Mutating a nanobody against a ferritin family protein

The target is a ferritin family protein from a Bacillota bacterium: MGNILKFALQMELDGKNFYHKLALHVKDSSHKKALLSLANDEEKHYHQIKAMLETDLNKDLDTEQLVGLQNVFQEQVFVVDYEQLSIIEIYQLALRFEELSVLFYRELAANSMDKAVKTVFIQLSEEEEMHRLQIWQLIQLLNRPEEWYPYLDL

The starting binder is a nanobody, numbered sequentially rather than by an antibody scheme: QVQLQESGGGLVQAGGSLRLSCAASGNIFSINSMGWYRQAPGKERELVAGITSSGARIYADSVKGRFTISRDNAKNTVYLQMNSLKPEDTAVYYCAVSELYVPLGVGDVNYWGQGTQVTVSS

Co-folded model of the target and the binder:
């Protein structure tokens, strides 16, 4: 009961662990630091939601809204060879997580009747969207670095 | 358009082996990963194994240790070696390719093969 916040809490924990796992398999220190920064942001979100849960337990309003929600990381039925992933492949996994997290928090915001809870979910969706754009831009750079540094034929 | 040519399915006794192959041709420049999915009667299609362009491999937990995916990039061909086959492995197996670097689910697939039947008898 009161599970929409508990569901979000578990997803943030899974997201933190996901980014930490990706970082363990990255040798380049700047990429590793970027992934660990994402893990830290997921931990920040975890604590924000935990604080809401402790405040909102008496406001547990919409148990039916929890039906059908799925943490995309709970279904870890696949064995992935993380050591063989290239850095662009690692960032594509990260991009997928951020895309799903944006949609997840937008769904939660749309289904929240409490204005304060809705506002937090909107803010969380915007933070995940910022991460999505940053990762997407990094993938574009890794694919086509020459577009940043045009070839000068002088 | 991408064309996928599958082969290697058939009937085999439990404990036996099969090797599936799938060659991709056509406008394959944007393809970054390949894989095998399966659909048993009355069940949803599921990822069996995937391989990225860098060679990283992904397996469903149910086939790990029994199935091996490999890829020949020069031939744009993906292989699935299926050992220690069980009756529950009976399904239509689909070759699949994706523009995504790491395919994890059915929604990630851009092009499907027509499927090849694998039947494992007890």
């Amino acid at each position: 009961m009161g599970n929409i916040l508990k569901f979000a809490l578990q997803m943030e924990l899974d997201g933190k662990n996901f980014y930490h796992k990706l970082a363990l398999h990255v040798k380049d220190s700047s990429h590793k630091k970027a992934l660990l920064s994402l893990a830290n942001d997921e931990e920040k979100h975890y604590h924000q939601i935990k604080a809401m849960l402790e405040t909102d337990l008496n406001k547990d309003l919409d148990t039916e809204q929890l039906v059908g929600l799925q943490n995309v990381f709970q279904e870890q039925v696949f064995v992935v060879d993380y050591e063989q992933l290239s850095i662009i492949e690692i960032y594509q996994l990260a991009l997928r997580f951020e895309e799903l997290s944006v949609l997840f928090y937008r769904e939660l915001a749309a289904n929240s009747m409490d204005k304060a809870v809705k506002t937090v979910f909107i803010q969380l969706s915007e933070e995940e969207e910022m991460h999505r754009l940053q990762i997407w831009q990094l993938i574009q750079l890794l694919n086509r670095p020459e577009e940043w540094y045009p070839y000068l034929d002088l | 358009q991408v064309q996928l040519q599958e082969s290697g399915g058939g009937l085999v006794q439990a404990g036996g082996s099969l090797r599936l192959s799938c060659a991709a041709s056509g406008n394959i420049f944007s393809i970054n990963s390949m894989g095998w999915y399966r659909q048993a009667p009355g069940k949803e299609r599921e990822l069996v194994a995937g391989i990225t362009s860098s060679g990283a491999r992904i397996y469903a937990d149910s086939v790990k240790g029994r199935f091996t995916i490999s890829r020949d990039n020069a031939k744009n061909t993906v292989y699935l070696q299926m050992n220690s086959l069980k009756p529950e492995d009976t399904a239509v197996y689909y070759c699949a390719v994706s523009e995504l670097y790491v395919p994890l689910g059915v929604g990630d697939v851009n092009y499907w093969g027509q499927g090849t039947q694998v039947t494992v008898s007890s």

All structures and binding effects described here are computed predictions, not measurements.

What do Tyr59Ser in the binder's CDR2 and Leu100Asp in CDR3 do together? Prediction: computed binding goes up, and both are kept. Ser59 preserves the backbone hydrogen bond with target Val79, which needs no aromatic ring. Asp100, like the leucine, only grazes target Gln92, while binder Val102 loses its backbone bond to that glutamine. These contacts don't explain the gain.

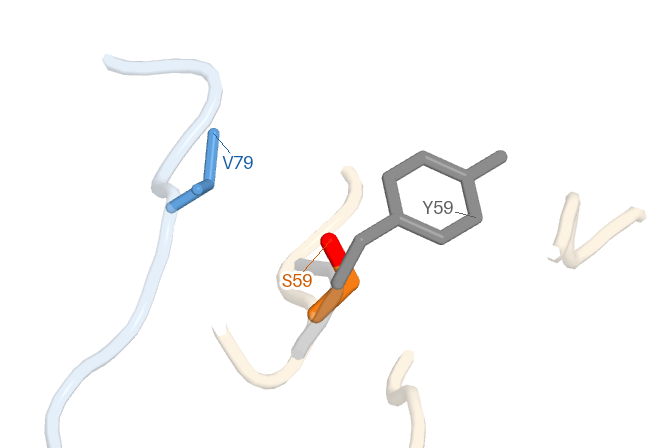
Tyr59Ser beside target Val79, with the old side chain gray, the new one orange and target residues blue. The close-ups each come from a single predicted structure, whose polar contacts are dashed; some don't hold up in repeat predictions, and the text doesn't count them.

What happens with Thr52Tyr and Ser53Arg in CDR2? Prediction: the pair is advantageous and joins the best design so far. Position 52 gives up a hydrogen bond to target Glu89, but its new ring rests against both Glu89 and Leu85. Position 53, previously just brushing Glu89, now bonds to it through the backbone. Elsewhere, binder Asp100 gains a salt bridge with target Arg96 and binder Arg57 adds a bond to target Asp81, although binder Asp61 and Leu104 lose some packing. Either mutation could be responsible.

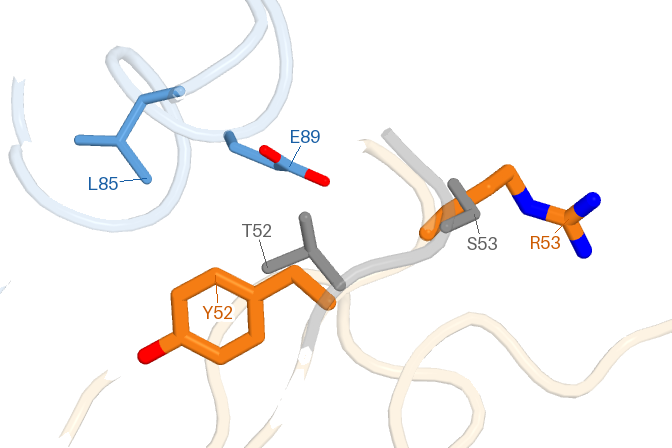
Thr52Tyr and Ser53Arg with target Leu85 and Glu89.

How do Tyr52Trp and, in CDR3, Tyr101Ser fare? Prediction: binding is reduced. Tryptophan covers the same target residues as Tyr52. Tyr101, however, lay across target Ile88, Glu89, Gln92 and Asn143, hydrogen bonding to the last two, and serine manages only a faint touch on Gln92. The binder's Asp100 salt bridge also goes. Losing the ring at 101 is the likelier cause.

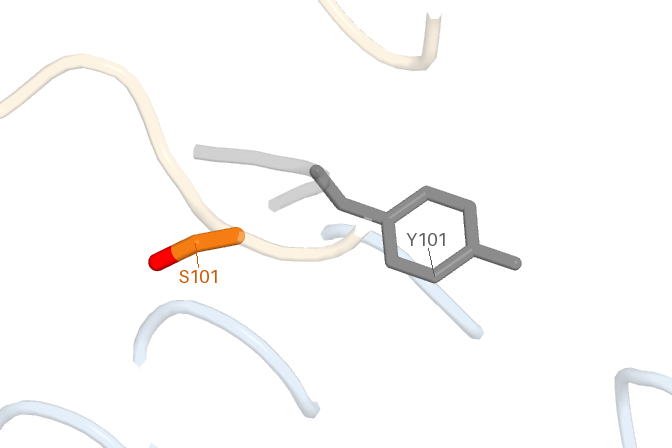
Tyr101Ser, with the old binder laid onto the new pose.

What about Tyr52Ser with Tyr101Glu? Prediction: computed binding drops sharply. The variant has no reliable modelled position on the target, so its contacts can't be read. Removing both rings plausibly strips away too much packing, and a glutamate at 101 could be repelled by target Glu89.

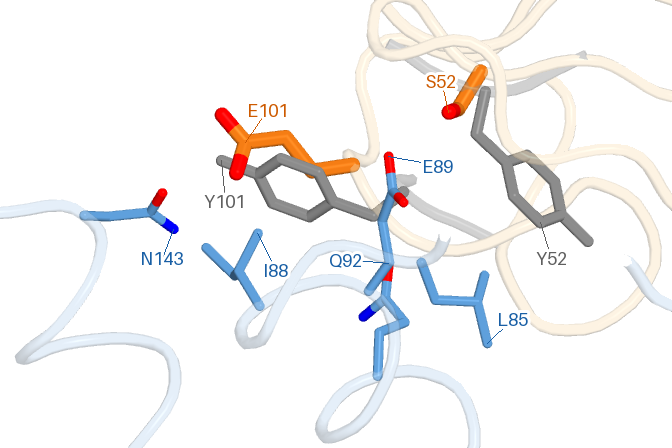
Tyr52Ser and Tyr101Glu laid onto the earlier pose, with target Leu85, Ile88, Glu89, Gln92 and Asn143.

Does Phe29Ser in CDR1 make a difference? Prediction: binding is essentially unchanged, and Phe29 stays. Neither side chain holds a lasting contact with the target, which fits a position outside the working interface.

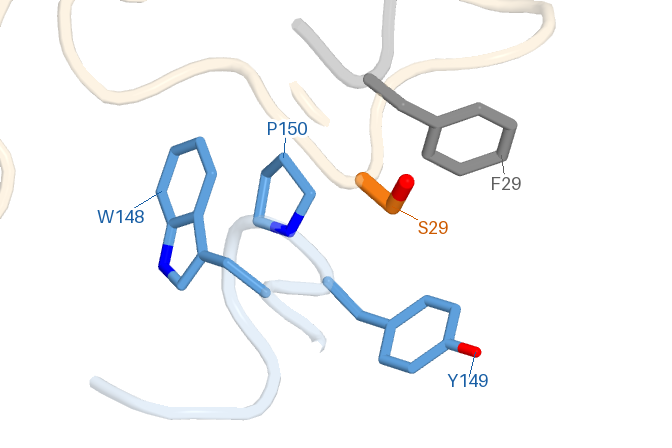
Phe29Ser with target Trp148, Tyr149 and Pro150.

What is the effect of Pro103Leu in CDR3? Prediction: binding is improved, and the mutation is carried forward. Neither residue consistently contacts the target, but binder Leu104 regains its packing against target Leu93, and binder Asp108 settles against target Arg96. Proline restricts the backbone, so replacing it may let the loop seat its other residues better.

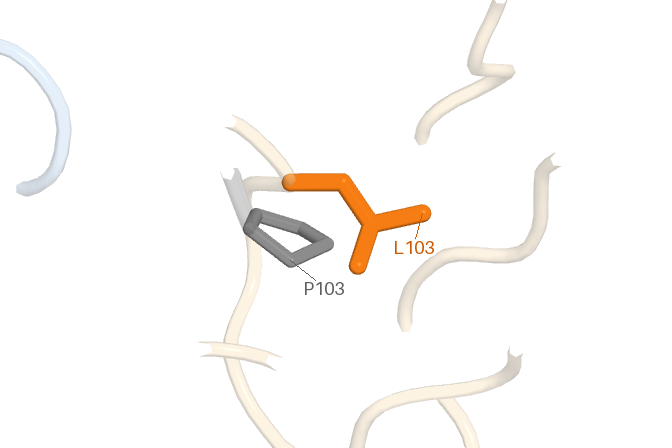
Close-up of Pro103Leu in the binder.

How does the binder respond to Arg57Ala and Ser59Asp in CDR2? Prediction: the combination is severely damaging. No dependable complex emerges. In the best design so far, these positions pair their backbones with target Asp81 and Val79. Such bonds don't demand particular side chains, but removing a positive charge and adding a negative one near Asp81 may disfavor the pairing.

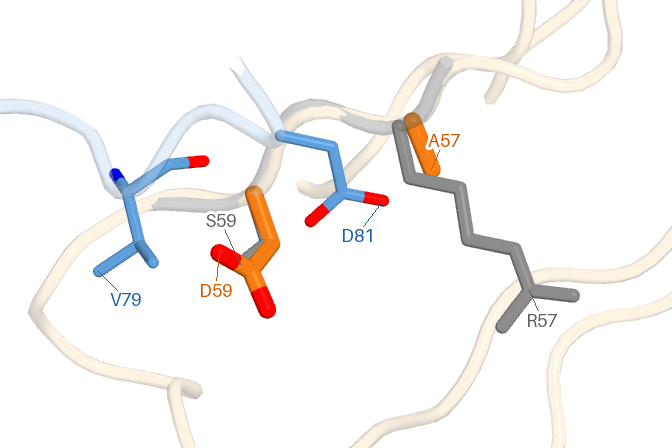
Arg57Ala and Ser59Asp laid onto the earlier pose, with target Val79 and Asp81.

What comes of Tyr101Ala and Leu104Tyr in CDR3? Prediction: computed binding goes down. Alanine retains only a trace of the tyrosine's contacts, at target Gln92. Leu104 nestled among target Phe73, Phe78, Leu93 and Arg96, whereas Tyr104 keeps just Phe78 and Arg96. The bulkier, more polar residue may fit this greasy patch less well, though the two effects can't be separated.

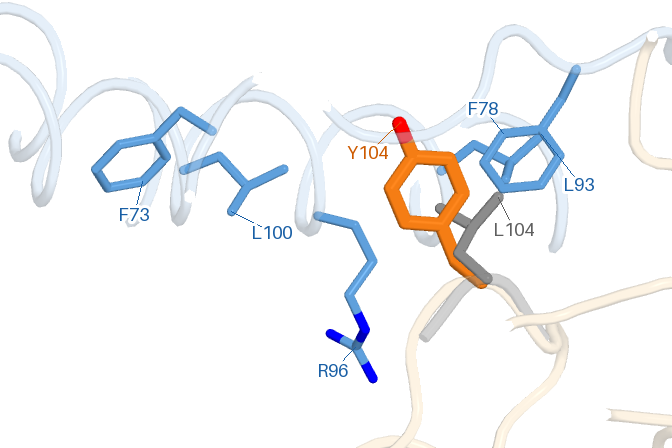
Leu104Tyr with target Phe73, Phe78, Leu93, Arg96 and Leu100.

Where do Ser59Asn and Tyr101Phe take the design? Prediction: binding is reduced. Asn59 maintains the backbone bond with target Val79. Phe101 lacks only the tyrosine's hydroxyl, yet it loses the hydrogen bonds and makes just glancing contact with target Gln92 and Leu95. Binder Asp100 trades its salt bridge for a backbone bond to Gln92. The hydroxyl may anchor the ring by bonding to target Asn143.

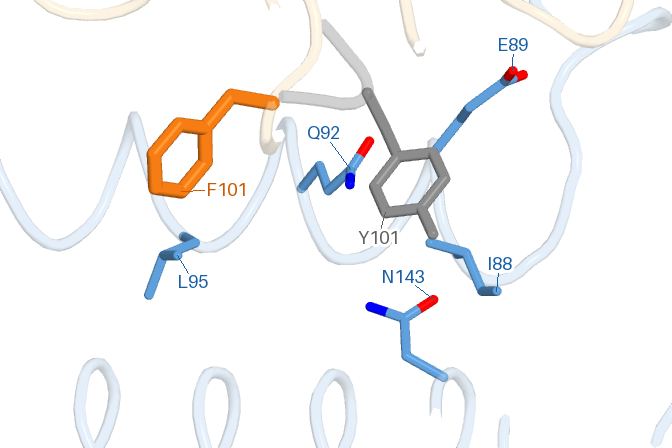
Tyr101Phe with target Ile88, Glu89, Gln92, Leu95 and Asn143.

What do Val102Ile and Asp108Asn do in CDR3? Prediction: they are damaging as a pair. Isoleucine reproduces valine's contacts with target Glu89, Gln92 and Leu93. Neutral Asn108, though, lets go of target Arg96, and the binder's Asp100 salt bridge disappears too, along with some packing by Tyr101 and Leu104. The missing charge is the more likely culprit.

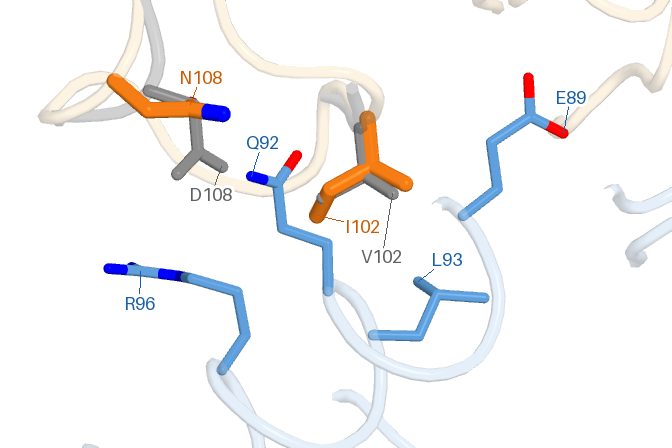
Val102Ile and Asp108Asn with target Glu89, Gln92, Leu93 and Arg96.

How does Tyr101Met perform alone? Prediction: computed binding falls. Methionine leans against target Gln92 and Leu95, leaving Ile88, Glu89 and Asn143 behind and forming none of the tyrosine's hydrogen bonds. This single mutation shows that Tyr101 matters in the model, probably because a flexible hydrophobic chain can't replace a flat ring with a polar tip.

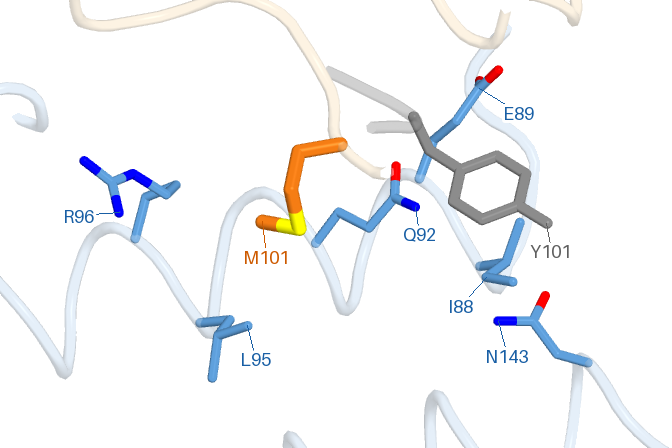
Tyr101Met with target Ile88, Glu89, Gln92, Leu95, Arg96 and Asn143.

What follows from Ser54Leu in CDR2? Prediction: binding is greatly reduced. The model no longer places the binder with any certainty. Ser54 uses both its backbone and its hydroxyl to hydrogen bond with target Gln84 and Glu89. Leucine has no hydroxyl and is probably too bulky for this close polar fit.

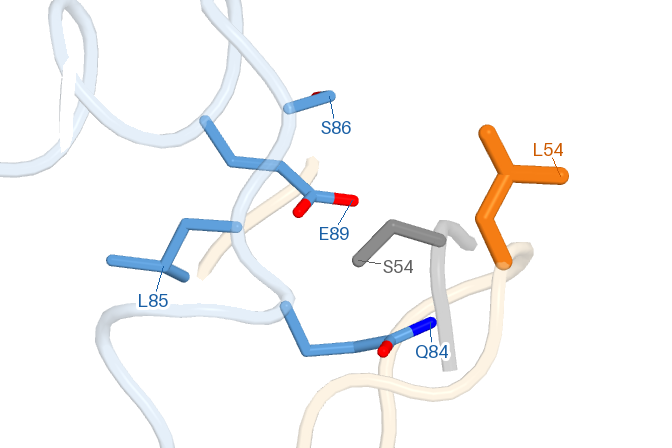
Ser54Leu laid onto the earlier pose, with target Gln84, Leu85, Ser86 and Glu89.

And Asp100Val with Asp108Ser in CDR3? Prediction: computed binding goes down steeply. Val100 still sits against target Gln92, but Ser108 has no persistent partner, and neither can form the aspartates' salt bridges with target Arg96. Binder Asp61, Tyr101 and Leu104 also shed some packing. Negative charge around that arginine appears to help hold the loop in place.

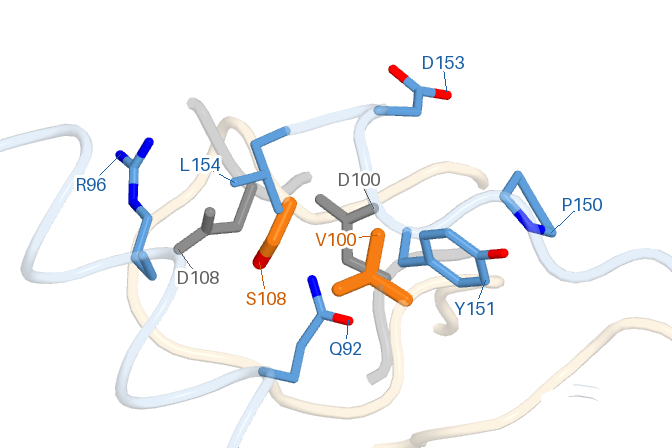
Asp100Val and Asp108Ser with target Gln92, Arg96, Pro150, Tyr151, Asp153 and Leu154.

What does Asp108Asn do by itself? Prediction: binding is reduced. The packing and salt bridge with target Arg96 dwindle to a marginal touch. Since asparagine is nearly the same size as aspartate, the result points to charge, and it supports the earlier reading of the Val102Ile and Asp108Asn pair.

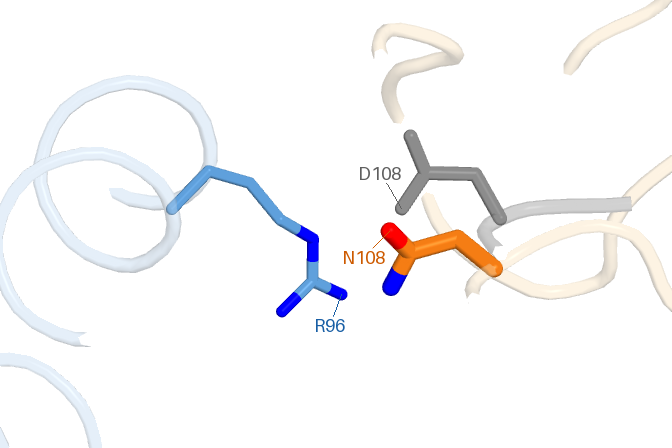
Asp108Asn with target Arg96.

What happens when Arg57Asn in CDR2 accompanies Leu104Met in CDR3? Prediction: the variant is heavily damaging. Asn57 loses the backbone bonds to target Asp81. Met104 leaves the hydrophobic patch of target Phe73, Phe78 and Leu93 and merely skims Arg96. Both loops lose an anchor, so neither mutation can be singled out.

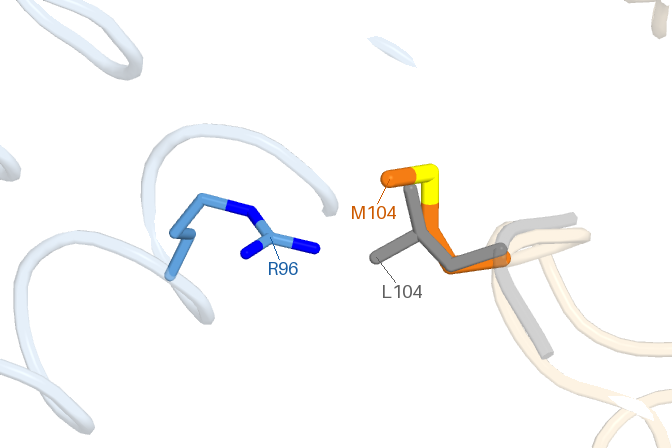
Leu104Met with target Arg96, the old binder laid onto the new pose.

How does Ser59Val in CDR2 compare? Prediction: it is tolerated, with no clear gain, so Ser59 stays. The backbone bond with target Val79 survives, as it did with tyrosine and asparagine, and binder Ala60 picks up contact with target Phe78. The backbone seems to do most of the work at this position.

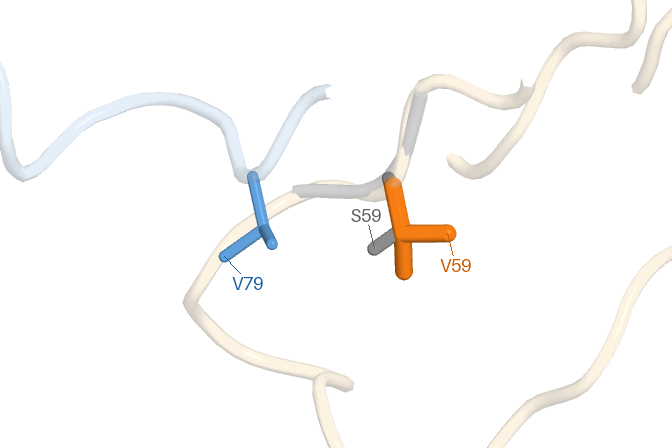
Ser59Val with target Val79.

The best design overall carries Thr52Tyr, Ser53Arg, Tyr59Ser, Leu100Asp and Pro103Leu. Its predicted binding is much improved over the start, and its interface is modelled with confidence: QVQLQESGGGLVQAGGSLRLSCAASGNIFSINSMGWYRQAPGKERELVAGIYRSGARISADSVKGRFTISRDNAKNTVYLQMNSLKPEDTAVYYCAVSEDYVLLGVGDVNYWGQGTQVTVSS

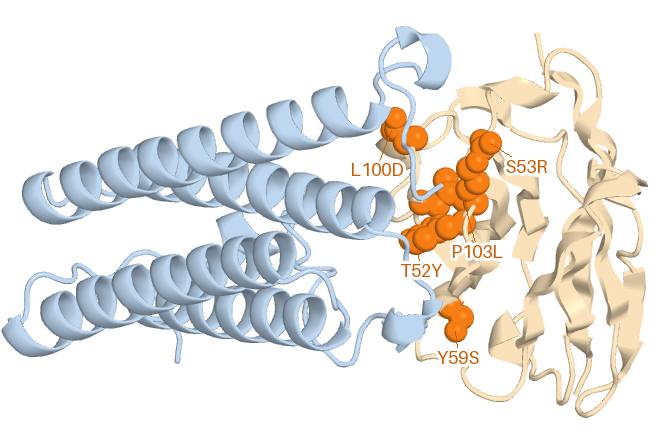
The final complex, with the target pale blue, the binder pale orange and the side chains that differ from the start as orange spheres.

The predictions favor a binder that grips both the target's strand around Val79 and its helix from Ile88 to Arg96. Along the strand and its flanks, binder positions 57, 59 and 61 pair their backbones with target Asp81, Val79 and Val77, while binder Leu47 and Ile58 cover target Phe78. Position 59 accepts serine or valine about equally. Arg57 looks worth keeping, although it was only ever replaced alongside another mutation. Near target Gln84, Leu85 and Glu89, the favored arrangement is a small hydrogen bonding serine at binder position 54, with Tyr52 and Arg53 beside it.

On the helix, the predictions favor tyrosine at binder position 101, its ring spanning target Ile88 to Gln92 and its hydroxyl reaching Asn143. Branched hydrophobic residues suit binder positions 102 and 104, against target Leu93 and, for 104, Phe73 and Phe78. Leucine is preferred to proline at 103, and aspartates at 100 and 108 complement target Arg96. The changes to avoid are bulk at 54, replacing Tyr101 and removing the negative charge that faces Arg96.